Designing an antibody Fv against a Campylobacter concisus HicA toxin

An aspartate on the last helix of the target placed a negative charge beside a hydrophobic patch of leucine, isoleucine and valine. This site belonged to a HicA family toxin from a type II toxin-antitoxin system of Campylobacter concisus.

Target sequence: MPYEDRVDKLVKKIRKSIKNVRFDDLKKILEAIGYDCIKRNTGSHHTFRKEGHLPLVIPKANPVNPAYVRIVLEVYDNHTSL

Starting Fv: VH: QVQLVQSGAEVKKPGSSVKVSCKASGGTFRNYTWSWVRQAPGQGLEWMGSIYPRYGETNYAQKFQGRVTITADESTSTAYMELSSLRSEDTAVYYCARVYIAALDHWGQGTLVTVSS VL: DIQMTQSPSSVSASVGDRVTITCRASQGSDILVNWYQQKPGKAPKLLIYAASNLFSGVPSRFSGSGSGTDFTLTISSLQPEDFATYYCQQNDKGLTFGQGTKVEIK

Here is the predicted structure of the unmutated complex.
């Protein structure tokens, strides 16, 4: 199964239940659609960057606050729009 | 460029309903959340609810639960907000806005709804 | 429900002044806070998203900071076009705005 197909399954699972989502799952999704995780030696928040797109700031927590899960799902839904 | 164009001002009687439209251009309509925010004269901003057209997901502020209905038509890239059982305190400017990355990054011009007998 | 309390309600300031507006959430952690500017008769405009990120085209004199439940918008050197009302907004659970802070010419 291609890596993109596994991320699609992960996204569908998360969309059914946005609670108890792990940071690493969100990171995997963002990296699959072309974001780079930029670590700094500060805090619990990680910045994800993709050229031509607004930076995303996601806290490294387990579980991640559902508000951030919704951001990632929305970004995923738009990643093929251009 | 994302542009949001709302329907024109309305004058309504108490007890009636109003339906405001918001036509979006310059983006993929179904993949963004569309929020409705109102502002009574001289007052602050008050969120009413939102819709995510891709999945038909709606969320309503508790204050408006039961009176507000938000819908979307993907074929025309238009969101709608209908508020029923109007009262004078519903007199306000009603805004639609696009939500992206949890922020309201583009706003319509606003629609004044006046409720008077 | 998360209540957003802004302080002050208004500020009278001169061009060139540093202006600080605060916003406190009633509960929560890692709250997503955004800041908006609104001029009379106009729709609000996004300034800051996710506490500290400057939105495209917003002048660098605007900055945001904060975490947990306490957030700050700062205008480092007030300009004539900055006289407006400013709102904070959370989008963690539902969507709520602070009551607004009016920045007026002294």
């Amino acid at each position: 199964m291609p890596y993109e197909d596994r991320v699609d399954k992960l996204v569908k699972k998360i969309r059914k239940s946005i609670k108890n989502v792990r940071f690493d799952d969100l990171k995997k999704i963002l990296e699959a659609i072309g974001y780079d995780c930029i670590k700094r030696n500060t805090g619990s928040h990680h910045t994800f960057r993709k050229e031509g797109h607004l930076p995303l700031v996601i806290p490294k927590a387990n579980p991640v606050n559902p508000a951030y899960v919704r951001i990632v799902l929305e970004v995923y839904d738009n990643h093929t729009s251009l | 460029q994302v542009q949001l164009v709302q329907s024109g001002a309305e004058v309504k009687k108490p007890g009636s309903s109003v339906k405001v439209s918001c036509k979006a251009s310059g983006g993929t309509f179904r993949n963004y959340t569309w929020s409705w925010v109102r502002q009574a004269p001289g007052q602050g901003l008050e969120w009413m609810g939102s819709i995510y057209p891709r999945y038909g997901e709606t969320n309503y502020a508790q204050k408006f639960q039961g009176r507000v209905t938000i819908t979307a038509d993907e074929s025309t890239s238009t969101a709608y907000m209908e508020l029923s059982s109007l009262r004078s305190e519903d007199t306000a400017v009603y805004y639609c806005a696009r939500v992206y990355i949890a922020a309201l990054d583009h706003w319509g011009q606003g629609t004044l709804v006046t409720v008077s007998s | 429900d998360i209540q957003m309390t802004q302080s002050p309600s208004s500020v009278s300031a001169s061009v060139g002044d540093r202006v600080t507006i605060t916003c406190r959430a009633s509960q929560g952690s890692d709250i997503l806070v955004n800041w908006y500017q609104q001029k009379p008769g106009k729709a609000p405009k996004l300034l800051i998203y996710a506490a500290s990120n400057l939105f495209s085209g917003v002048p660098s004199r605007f900055s945001g900071s904060g975490s947990g439940t306490d957030f700050t918008l700062t205008i480092s050197s007030l300009q004539p076009e900055d006289f407006a009302t400013y709102y904070c907004q959370q989008n963690d659970k539902g969507l709520t705005f602070g009551q607004g802070t009016k920045v007026e010419i002294k």

All structures and outcomes were computed, so statements about binding describe predicted interfaces that no experiment has checked. Binder residues carry H: or L: for the heavy or light chain, target residues have no prefix, and numbering is sequential along each chain. Each design was built on and compared with the working design, the best so far, which was initially the starting Fv.

Design 1 was H:Y55Q + L:D30Y + L:Y49D. H:Y55 had hydrogen-bonded to R15, the L:D30 backbone to Y68, and L:Y49 to the P55 backbone while resting on L54. Predicted affinity decreased sharply. H:Q55 kept the R15 contacts and L:Y30 turned to S44 and H45, but L:D49 only grazed L54. Putting a charge in place of a ring beside that leucine was plausibly costly.

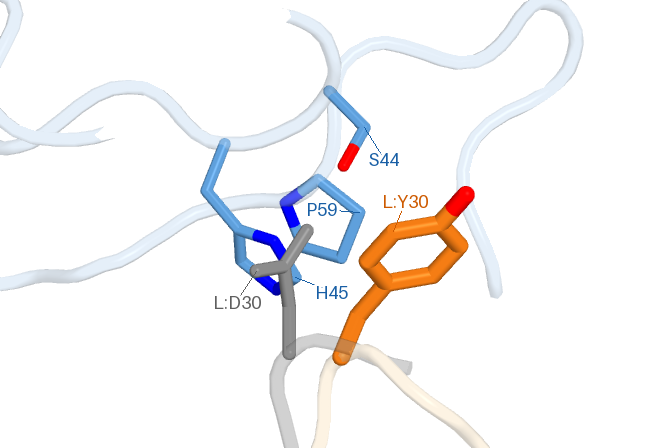
L:D30Y near S44, H45 and P59, with the old binder laid onto the new pose, the old side chain gray, the new one orange and target residues blue. Dashes in these pictures mark polar contacts in a single prediction; only those that persist from model to model count as bonds in the text.

Design 2, H:V99R + L:L32F, changed a valine that skimmed E74 and a leucine lying against Y68 and I71. It was expected to be a weaker binder. The arginine formed no salt bridge with E74, and the phenylalanine kept both partners. Hydrogen bonds even appeared elsewhere, so the contacts did not explain the decline.

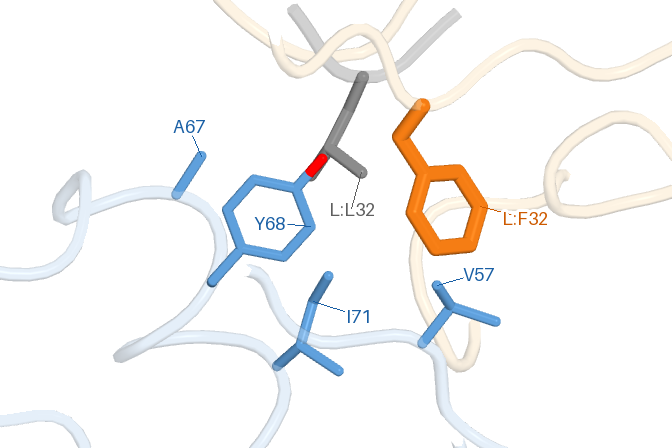
L:L32F beside V57, A67, Y68 and I71.

In design 3, H:T28I + L:D30N, the threonine had brushed N78 and S81, and the aspartate had bonded to Y68 through its backbone. Predicted affinity was essentially unchanged. H:I28 settled against S81 and L:N30 hydrogen-bonded to S44, apparently an even trade at the rim of the site.

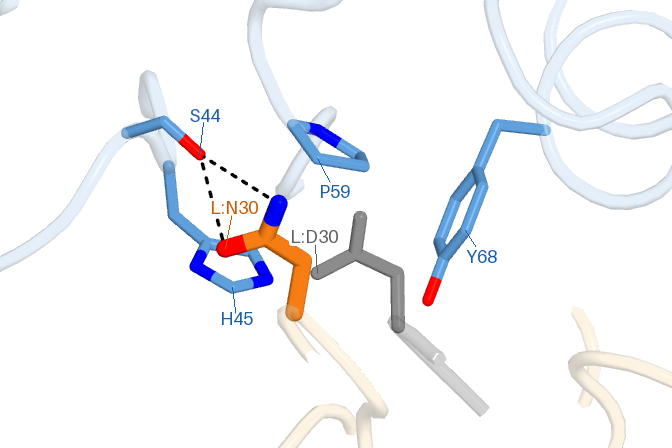
L:D30N with S44, H45, P59 and Y68.

Design 4 combined H:W34Y + H:Y52R + L:L32F. The tryptophan had no lasting target contact, H:Y52 hydrogen-bonded to D77, and L:L32 met Y68 and I71. The result was inferior by the score. H:Y34 stayed out of contact, and L:F32 lay against A67 and I71. H:R52 made a salt bridge with D77, but H:N31 lost that residue and H:Y55 lost its bond to R15, which may have outweighed the new charge pair.

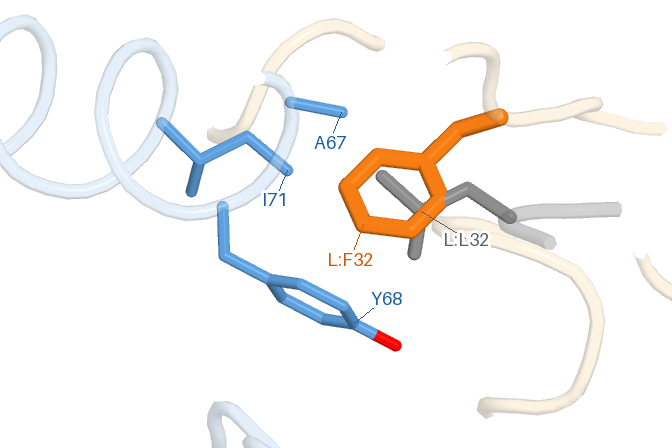
L:L32F next to A67, Y68 and I71.

Design 5, L:L32Q + L:S56E, replaced the same leucine on Y68 and I71, along with a serine at the edge of L54. It was comparable by the score. L:Q32 retained only Y68 and L:E56 found no steady partner, suggesting that the leucine's contact with I71 was dispensable.

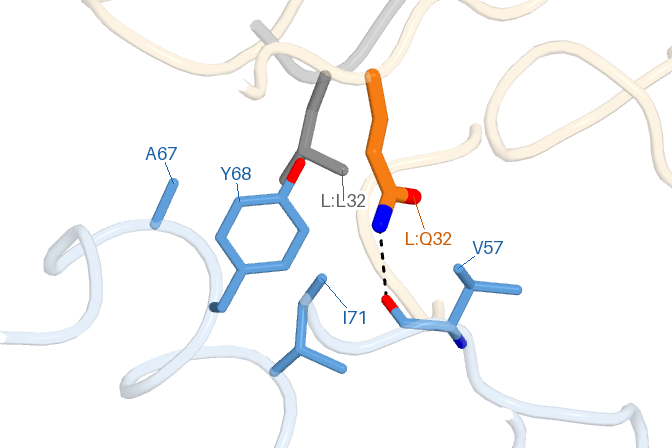
L:L32Q among V57, A67, Y68 and I71.

Design 6 was H:T33I + H:A102G + L:D30T, at residues that had, respectively, grazed E74, rested on I71 and made a backbone bond to Y68. These replacements were expected to reduce affinity. H:I33 and L:T30 held no steady contact, H:G102 hardly reached I71, and H:N31 let go of D77. Several small losses probably added up.

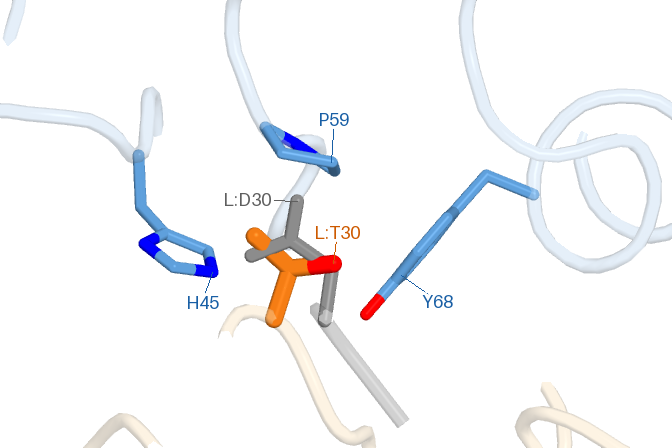
L:D30T with H45, P59 and Y68.

Design 7, H:Y52D + H:A102S, altered the tyrosine bonded to D77 and the alanine on I71. A much weaker binder was expected. H:D52 lost contact with the target, and H:S102 only skimmed I71. Repulsion from D77 and a polar hydroxyl beside a hydrophobic side chain could both have contributed.

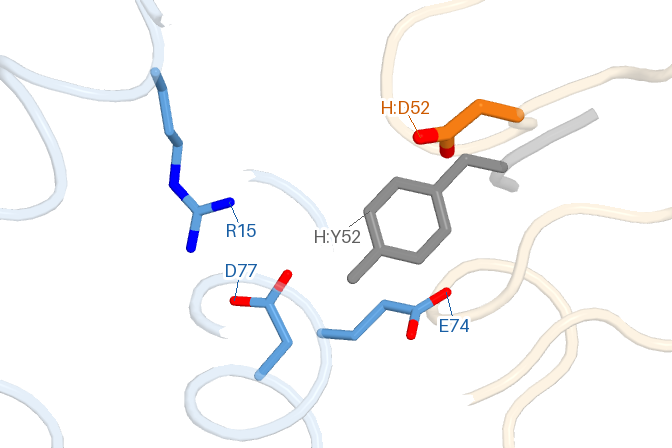
H:Y52D with R15, E74 and D77.

Design 8 introduced H:N31R + H:Y55N + H:Y100R. H:N31 had hydrogen-bonded with D77, N78 and S81, H:Y55 had held R15, and H:Y100 had covered E74 and V75. Predicted affinity decreased greatly. The complex could not be modelled reliably, leaving no new contacts to read. Disturbing a polar network and two aromatic contacts at once may have removed too much of the interface.

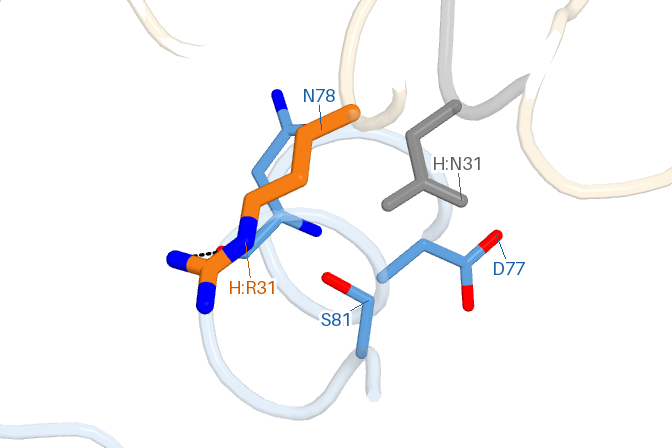
H:N31R with D77, N78 and S81.

Design 9 was H:I101G + L:D92S. The isoleucine had lain against L54, L56 and I71 with its backbone bonded to E74, and the aspartate had hydrogen-bonded to N65. Predicted affinity increased, and this became the working design. H:G101 only brushed L56 and I71, while L:S92 bonded to N65 through both side chain and backbone. Elsewhere, H:T33 and H:Y52 engaged E74, and H:E57 paired with R70. Removing bulk may have let the loops settle better, although neither replacement was tested alone.

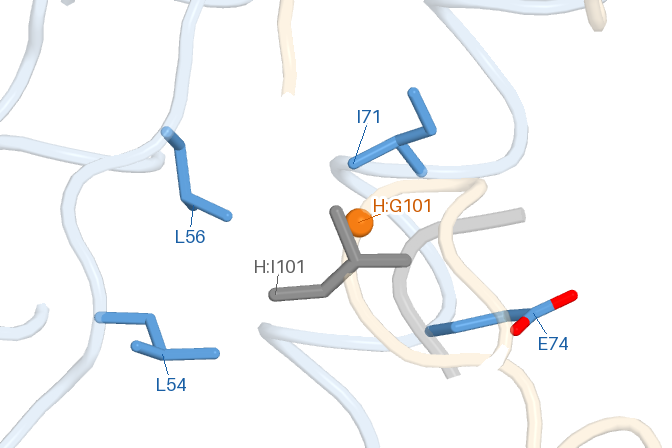
H:I101G beside L54, L56, I71 and E74.

Design 10, H:V99S + H:A103S, changed two CDR-H3 residues without steady target contacts. It was expected to leave affinity about level. H:S99 grazed E74, H:S103 stayed clear, and H:T33 added a backbone bond to E74. The serines probably sat too far back to matter.

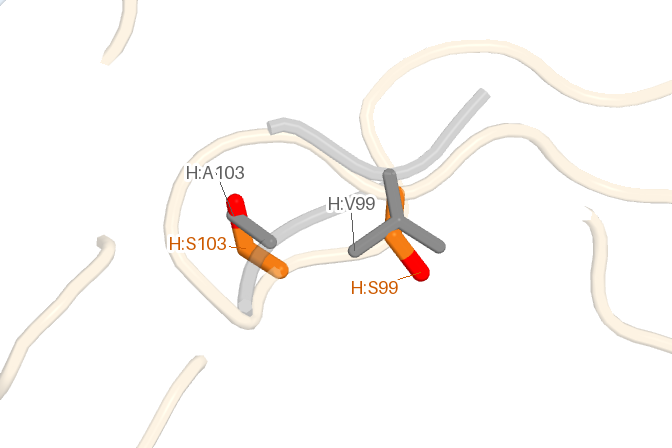
H:V99S + H:A103S, with no target residue close enough to draw.

In design 11, H:Y32W + H:G101P + L:Y49H, the heavy-chain tyrosine had rested on N78, the glycine had skimmed L56 and I71, and L:Y49 had covered L54 and P55. The score hardly moved. Both new rings kept those partners, though the histidine lacked the tyrosine's bond to the P55 backbone, and the proline reached L56. Modest gains and losses seemed to cancel.

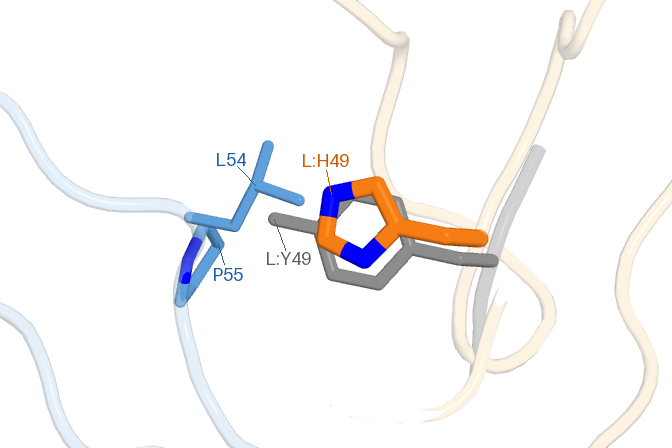
L:Y49H next to L54 and P55.

Design 12 was H:R54K + H:D105L + L:S29V. The arginine had leaned on D77, while the other two had no steady partners. It was expected to be a stronger binder, and all three replacements were carried forward. H:K54 formed a salt bridge with D77, H:L105 met L54, and L:V29 remained out of contact. Nearby, L:I31 gained H45, and L:D30 gave up P59 and N65 while bonding to Y68 by its side chain instead of its backbone. The charge pair and the added hydrophobic cover on L54 were both plausible contributors.

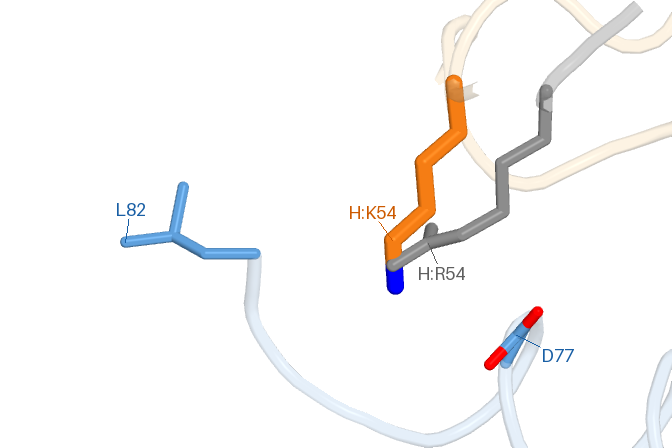
H:R54K with D77 and L82.

Design 13 combined H:T28I + H:E57T + H:A102L. Only the alanine, on I71, had a steady contact in the working design. The set was expected to reduce affinity. H:L102 still met I71, the other two stayed unengaged, and H:Y52 no longer lay against D77. The larger leucine may have nudged the interface, but the contacts offered little explanation.

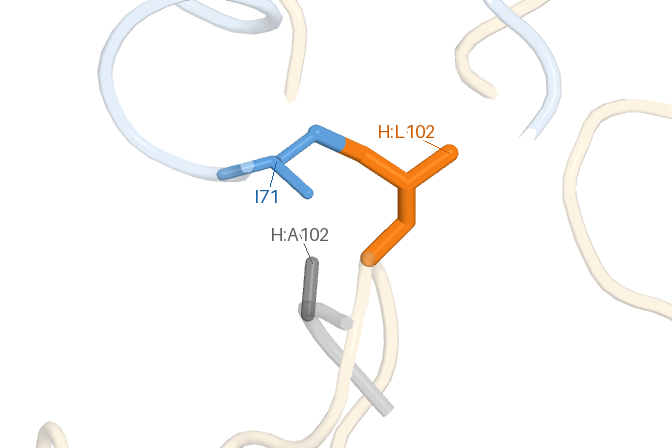
H:A102L beside I71.

Design 14, H:Y52R + H:Y55D + L:S92L, replaced the tyrosines on D77 and R15 and a serine that by then only brushed A67 and R70. By the score it was inferior. Neither new heavy-chain residue held the target, and L:L92 merely grazed N65 and A67. Losing both rings probably cost more than the contacts gained elsewhere returned.

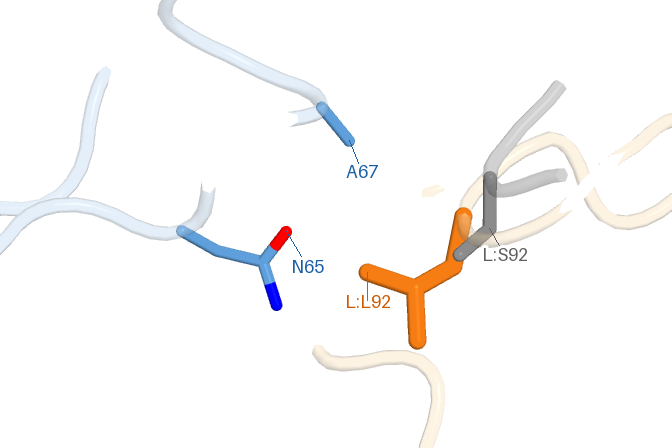
L:S92L near N65 and A67.

Design 15 was H:N31E + H:Y32A + L:S92V. The asparagine had bonded to the backbone of D77 and N78, the tyrosine had rested on N78, and the serine had skimmed A67 and R70. Predicted affinity decreased. H:E31 lay along D77, N78 and S81 without hydrogen bonds, and H:A32 and L:V92 made only faint contacts. Unlike asparagine, a charged glutamate cannot donate a hydrogen bond to a backbone carbonyl, which may explain part of the loss.

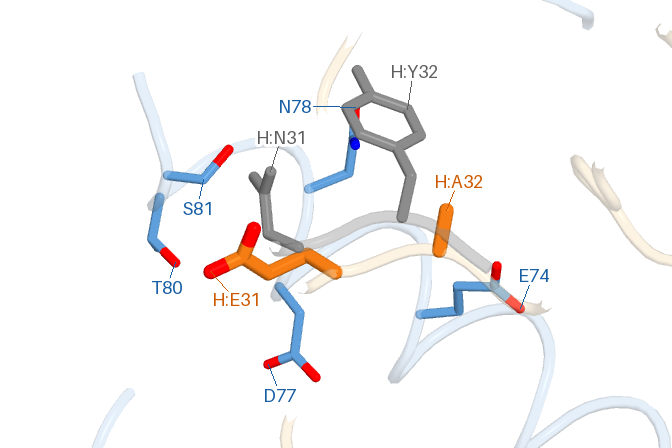
H:N31E + H:Y32A with E74, D77, N78, T80 and S81.

In design 16, H:Y52R + H:E57T + L:L32F, the tyrosine had held D77, the glutamate had no steady partner, and the leucine had lain against Y68. It was far inferior by the score. No trustworthy pose emerged, so contacts could not supply a reason. H:Y52R and L:L32F had each appeared only in designs with lower predicted affinity, but neither was ever isolated.

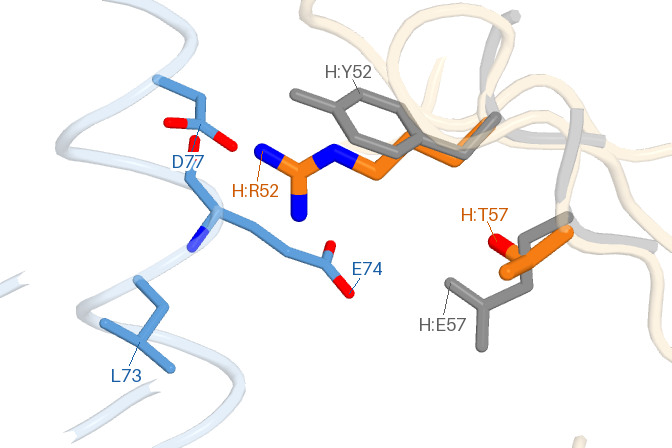
H:Y52R + H:E57T near L73, E74 and D77, with the variant laid onto the earlier design's pose.

The best overall was design 12, which carried H:R54K + H:I101G + H:D105L + L:S29V + L:D92S. Its interface was modelled with confidence, and it was expected to be a much stronger binder than the starting Fv.

Final Fv: VH: QVQLVQSGAEVKKPGSSVKVSCKASGGTFRNYTWSWVRQAPGQGLEWMGSIYPKYGETNYAQKFQGRVTITADESTSTAYMELSSLRSEDTAVYYCARVYGAALLHWGQGTLVTVSS VL: DIQMTQSPSSVSASVGDRVTITCRASQGVDILVNWYQQKPGKAPKLLIYAASNLFSGVPSRFSGSGSGTDFTLTISSLQPEDFATYYCQQNSKGLTFGQGTKVEIK

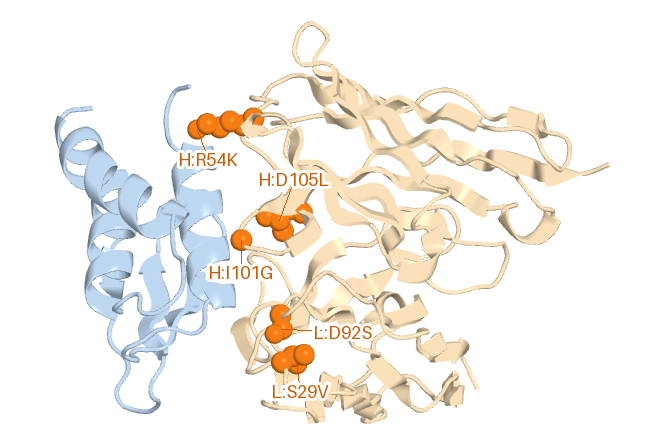
The whole final complex, with the target pale blue, the binder pale orange and the side chains that differ from the start as orange spheres.

Around D77 and N78, the predictions favored hydrogen-bond donors supported by aromatic rings: asparagine at H:31, a ring at H:32, tyrosine at H:52 and lysine at H:54, with H:Y55 against R15. Around L54 they favored aromatic or hydrophobic cover from H:Y100, H:L105, L:Y49 and L:F55, with H:Y100 also hydrogen-bonding to Y35 and H79. Compact residues suited the surface near I71, namely glycine or proline at H:101 and alanine at H:102. L:D30 and L:L32 held Y68, and the best design had serine at L:92.

The predictions argued against a charge of either sign at H:31 or H:52, aspartate at H:55 or L:49, arginine at H:100, phenylalanine at L:32, and glycine, serine or leucine at H:102. Because every replacement came with others, these preferences remained inferences from combinations.